The starting design is an antibody Fv set against a threonine dehydratase from Bacillaceae, or possibly one domain of it. All structures and binding outcomes here are a model's predictions, not measurements.

Target: MEYLLKSKSSAIPCLIEADPGSNLYMIRSADTSGQGFNTKEELIQWVEENWNPEDFEDPEELKQAIRRISAD

Starting design: VH: QVQLVESGGGLVKPGGSLRLSCVSSGFTVSDYMLSWVRQAPGGGLEWVANIQAGTGAIYYVDSVKGRFTSSRDNTKNSLFLQLNSLRAEDTGIYYCTRRAPSNSNWGQGTLVTVSS VL: DVVLTQSPLSLPVILGQPASISCRSSQSLVYTEDSTQLNWFQQRPGQSPRRLIYKVSNRASGVPERFSGSGSGTDFTLEISRVEAEDVGIYYCMQTVQRPYTFGQGTKVEIK

Numbering is sequential along each chain. Binder residues carry VH or VL, and unlabelled residues are the target's.

The Fv sits over a largely helical, acidic surface. VH covers Gln35, Gln45, Trp46 and Asn50, while the first VL loop reaches Pro53, Lys63, Ile66 and Arg67. Salt bridges join VL Lys55 to Glu48, VH Arg99 and VL Arg51 to Glu49, VL Arg99 to Asp55, and VL Glu33 to Arg67.

The first round, VL V97L in CDR-L3, is predicted to improve binding. The valine has no steady target contact, and the longer leucine only grazes Asn52. Nearby, VL Thr32 gains Arg67 while VL Tyr31 loses Ile66. These small shifts do not clearly explain the gain. The substitution enters the parent sequence.

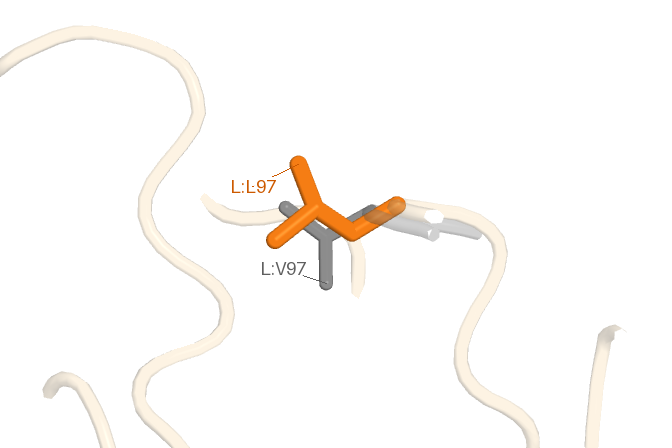
VL V97L, with no target residue near enough to draw; close-ups show the old side chain in gray, the new in orange and target residues in blue. Here and below, any dashes link polar atoms that lie close in one sampled model; the text counts only contacts that most of the models share.

With the framework substitution VL Y54W, predicted binding is about the same. Either ring rests against Gln45, and the larger indole finds no new partner. The tyrosine stays.

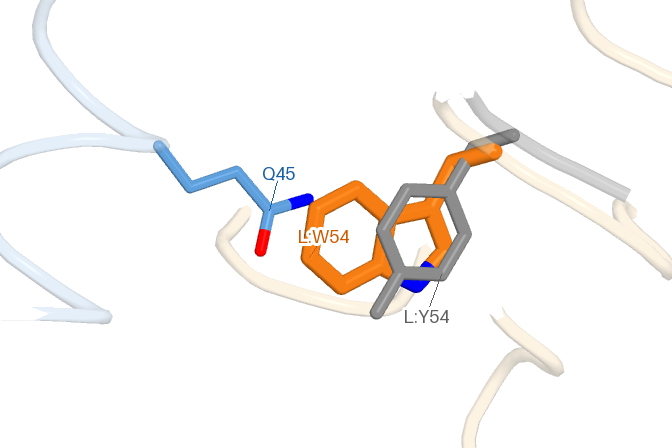
VL Y54W beside Gln45.

VH M33N, in CDR-H1, comes out ahead in the prediction. Like methionine, asparagine lies against Asn50 and hydrogen-bonds to it through the main chain, but it adds a bond to the Asn50 backbone. A short amide probably suits this polar spot better than a greasy chain. It is carried forward.

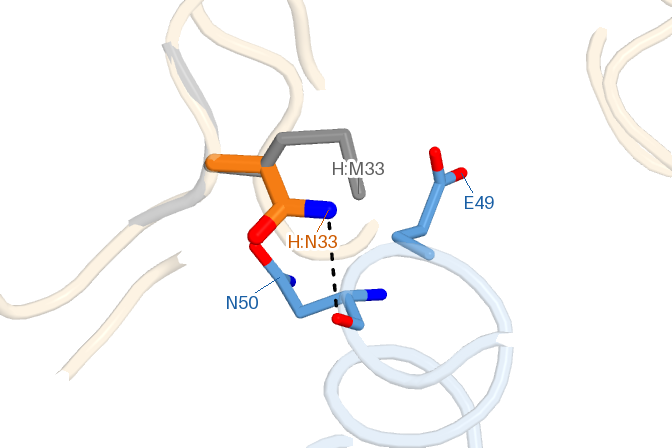
VH M33N with Glu49 and Asn50.

By the model, VH T55Y is far less likely to bind. The threonine in CDR-H2 fits against Ala30 and Asp31. Tyrosine keeps Asp31 but leaves Ala30 for Ser9 and Ser10, which suggests the ring is too large for the original niche. Although VL Tyr31 gains a hydrogen bond to the Trp51 backbone, the parent sequence stands.

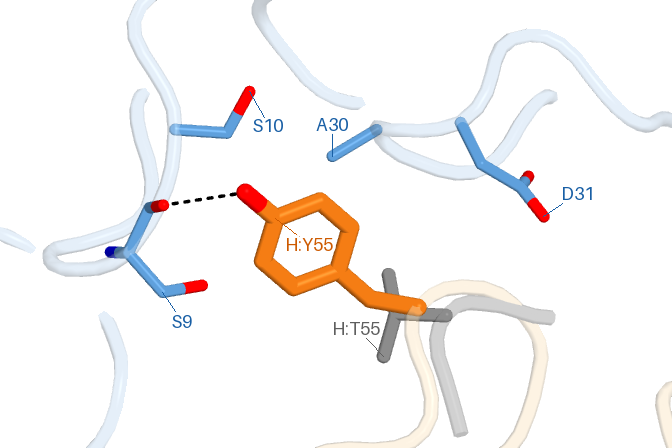
VH T55Y among Ser9, Ser10, Ala30 and Asp31.

Next door, VH G54L is predicted to impair binding. Glycine skims Ser29, Asp31 and Ser33, whereas leucine reaches Cys14, Trp51 and Phe56. VH Ala100 gains a backbone hydrogen bond to Glu49, but VH Arg99 loses its salt bridge there and VH Gln52 its bond to the Asn50 backbone. Accommodating leucine seems to shift the pose at the expense of these polar contacts, and glycine is retained.

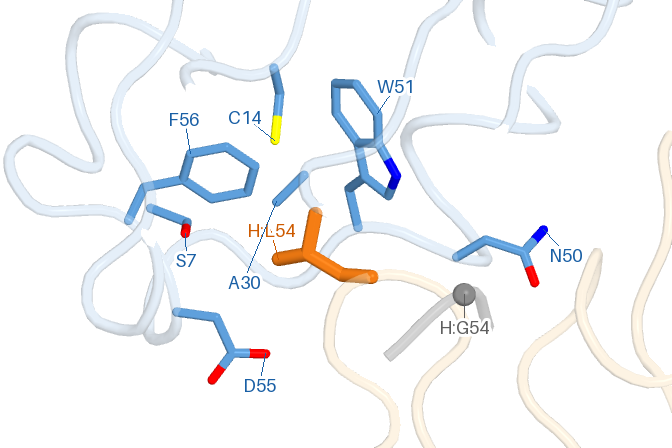
VH G54L, with the old binder laid onto the new pose, near Cys14, Ala30, Asn50, Trp51 and Phe56.

VH R99H, in CDR-H3, leaves the prediction essentially level. Arginine lies along Glu49, pairs with its charge and bonds to its backbone, while histidine only brushes Glu49 and Asn50. VH Tyr59 also loses a bond to Asp55, and VL Arg99 its contact with Glu54. The VL Tyr31 bond to Trp51 appears, but why the losses cost so little is unclear. Arginine remains.

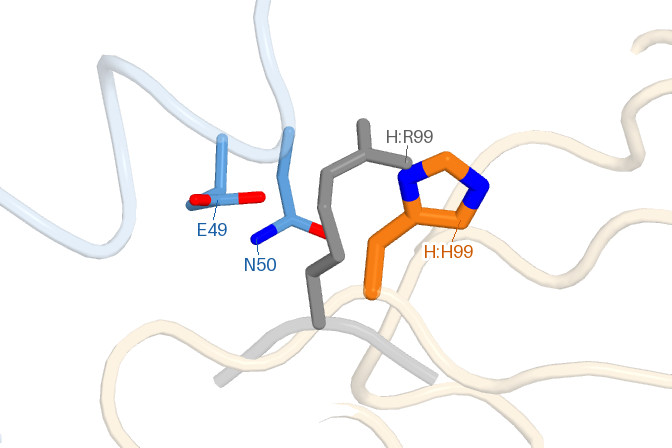
VH R99H facing Glu49 and Asn50.

The model makes VL Q37M, in CDR-L1, more likely to bind. Glutamine hardly reaches Glu48, whereas methionine settles against it. A flexible nonpolar chain can cover the carbon stem of a glutamate, which may account for the gain. Methionine joins the parent sequence.

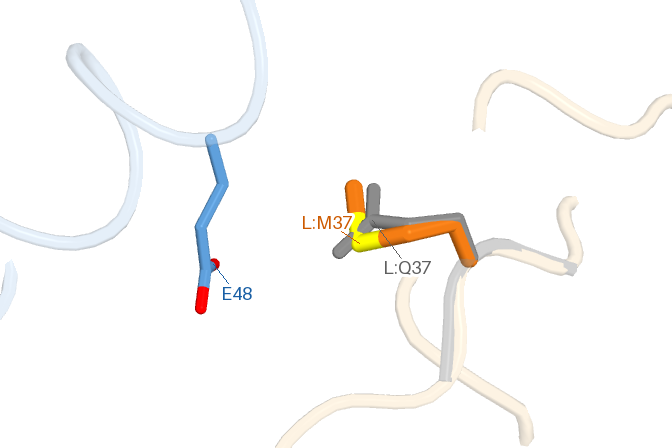
VL Q37M next to Glu48.

VL S35A makes no appreciable difference to predicted binding. Removing the hydroxyl trades a hydrogen bond to Glu48 for a faint contact, so that bond appears dispensable. Serine is kept in this round.

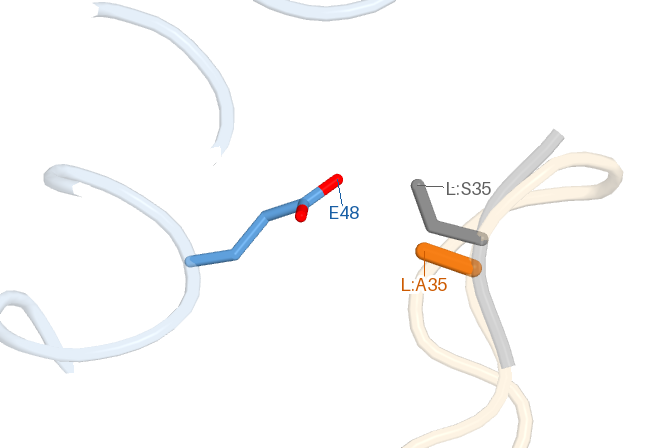
VL S35A beside Glu48.

VL Y31R falls behind in the prediction. The tyrosine spreads across Glu48, Pro53, Lys63 and Ile66. Arginine bonds to the Glu48 backbone and keeps Pro53, but gives up Lys63 and Ile66. A broad ring probably covers this partly nonpolar patch better than a slender charged chain, and the parent sequence is unchanged.

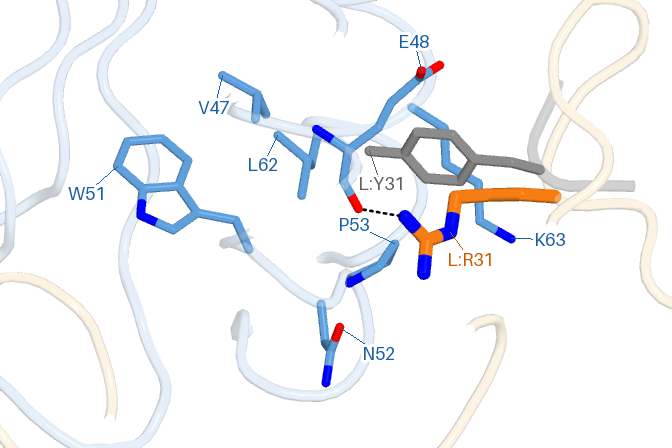
VL Y31R with Glu48, Trp51, Pro53, Leu62 and Lys63.

Predicted binding holds steady with VL Q98K, in CDR-L3. Glutamine sits at the fringe of Asn52 and Glu54, and lysine only skims Glu54 without forming a salt bridge. It is not adopted.

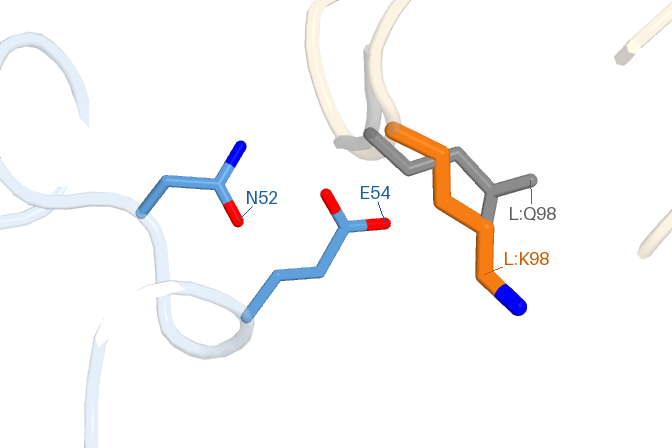
VL Q98K near Asn52 and Glu54.

Together, VL D34E and VL R99P are predicted to impair binding. The longer glutamate turns a marginal contact with Ser70 into a hydrogen bond. Proline keeps the arginine's contact with Asn52 but loses Glu54 and the Asp55 salt bridge. VH forms new bonds to Gln35, Ala30 and Asp55, while those from VH Gln52 to Asn50 and VL Tyr101 to Asn52 disappear. The lost charge is a plausible cause, though neither substitution is tested alone. Both are dropped.

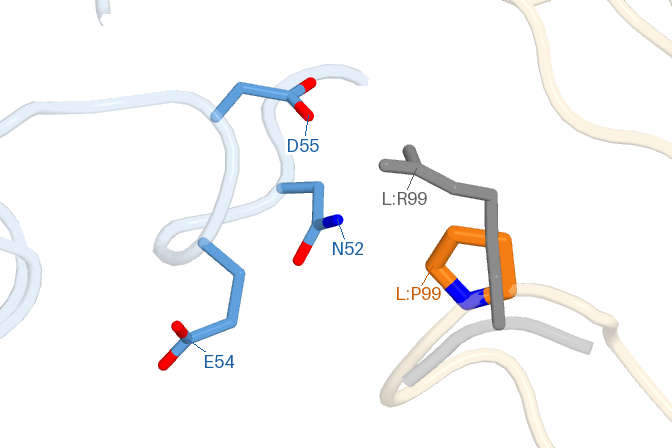
VL R99P with Asn52, Glu54 and Asp55.

VL L97P comes out far behind in the prediction. Proline engages Asn52 more closely than leucine does, even forming a backbone hydrogen bond, and VL Tyr31 bonds to Trp51. However, VL Tyr101 loses its bond to Asn52 and VH Arg99 its packing against Glu49. The rigid ring may distort CDR-L3, so leucine stays.

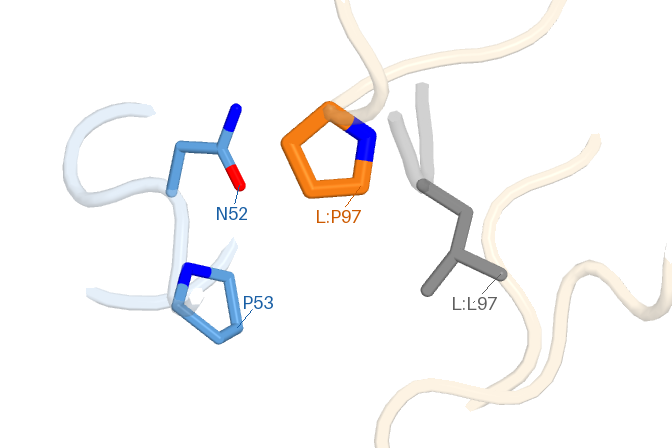
VL L97P beside Asn52 and Pro53.

For VH D31S, in CDR-H1, the model sees little change. Serine no longer leans on Gln35, but the backbone hydrogen bonds to Gln35 and Trp46 persist, suggesting that the main chain does the work. The parent sequence keeps aspartate.

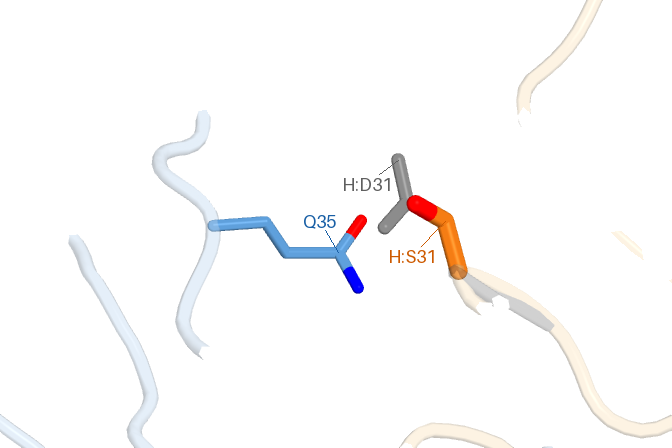
VH D31S next to Gln35.

VH P101N, in CDR-H3, is about as likely to bind as the parent sequence, by the model. Proline rests on Glu42, Gln45 and Trp46. Asparagine gives that up for a backbone hydrogen bond to Gln45, while VH Ser102 loses its own. The exchange appears even, and proline is retained.

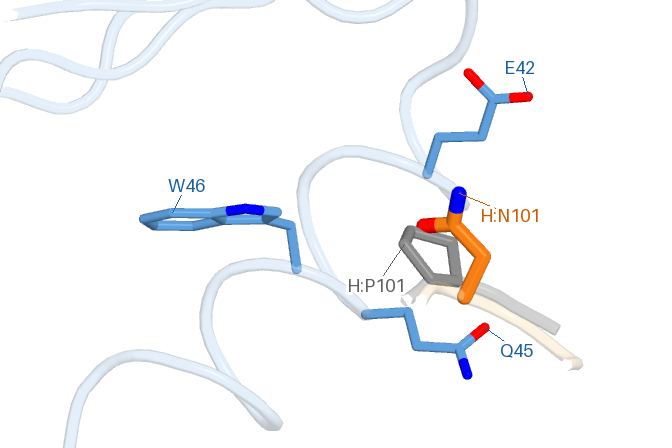
VH P101N with Glu42, Gln45 and Trp46.

Combining VL L29V with VL S35A is predicted to improve binding. Neither leucine nor valine at VL position 29 makes steady target contact, and alanine replaces the serine's hydrogen bond with packing against Glu48. VL Tyr31 trades Lys63 for Leu62 and bonds to the Trp51 backbone, while VL Thr32 gains Ile66. Since VL S35A alone is neutral, the valine, alone or with alanine, may reseat CDR-L1 from within. Both are carried forward.

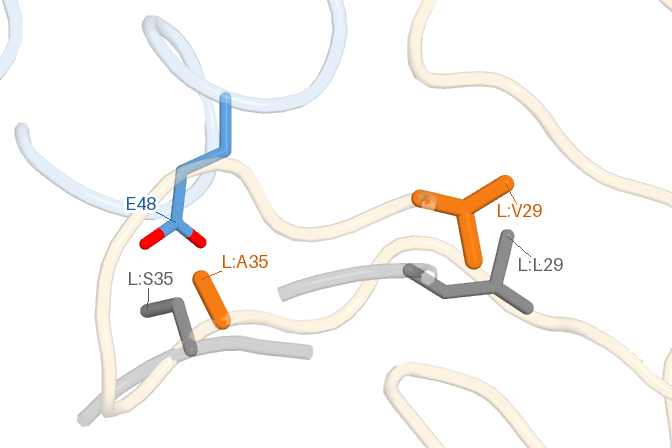
VL S35A and VL L29V, with Glu48.

The pair VH T55P and VL T32L is less likely to bind in the model. Proline keeps the contacts with Ala30 and Asp31, and leucine adds Arg67 to Lys63 and Ile66. VL Arg99 gains a salt bridge to Glu54, but packing is lost between VL Tyr31 and Leu62, VL Leu97 and Pro53, and VL Tyr101 and Asn52. That loosening may explain the decline, which cannot be assigned to either substitution. Neither is kept.

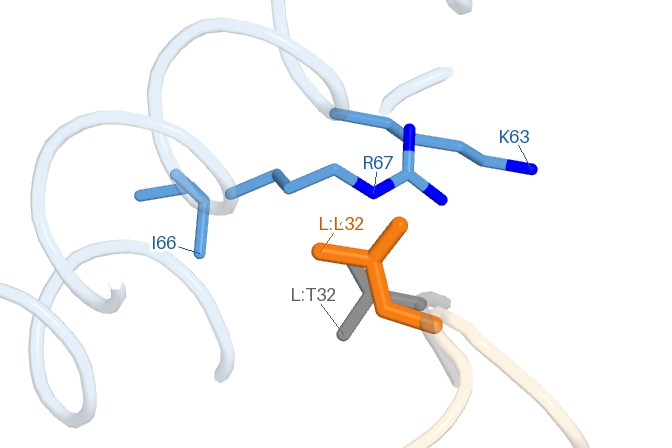
VL T32L against Lys63, Ile66 and Arg67.

The best design carries VH M33N with VL L29V, S35A, Q37M and V97L. It comes out far ahead of the start in the prediction, with a confidently modelled interface.

Best design: VH: QVQLVESGGGLVKPGGSLRLSCVSSGFTVSDYNLSWVRQAPGGGLEWVANIQAGTGAIYYVDSVKGRFTSSRDNTKNSLFLQLNSLRAEDTGIYYCTRRAPSNSNWGQGTLVTVSS VL: DVVLTQSPLSLPVILGQPASISCRSSQSVVYTEDATMLNWFQQRPGQSPRRLIYKVSNRASGVPERFSGSGSGTDFTLEISRVEAEDVGIYYCMQTLQRPYTFGQGTKVEIK

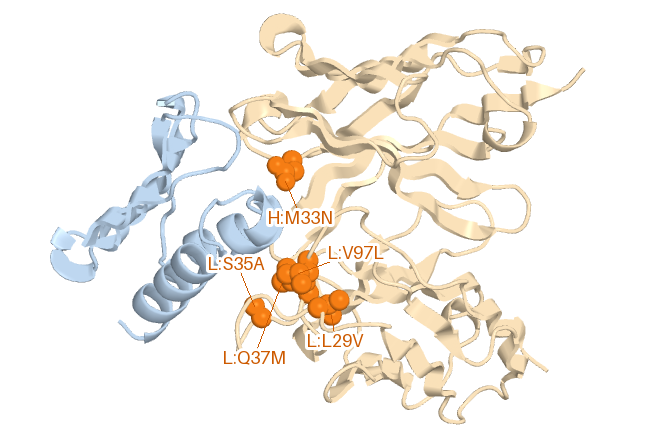
The final complex, with the target in pale blue, the binder in pale orange and side chains that differ from the start as orange spheres.

Against this target, the predictions favor a close fit along Gln45 to Asp55 and the neighbouring helix. Asn50 suits a short hydrogen-bonding side chain at VH 33. Glu48 suits nonpolar cover from VL Met37 beside the charge of VL Lys55. The patch around Pro53, Leu62 and Ile66 favors tyrosine over arginine at VL 31, with VL Thr32 and VL Leu97 alongside and the VL Val29 and Ala35 pair in the loop.

The best design also keeps basic partners for Glu49 and Asp55, an acidic one for Arg67, and the VL Tyr101 bond to Asn52, whose loss accompanies both variants with proline in CDR-L3. VH 31, 99 and 101 and VL 54 and 98 tolerate the substitutions tried, without predicted gain. The model disfavors bulk at VH 54 and 55, proline at VL 97, and new contacts that come at the cost of the established fit.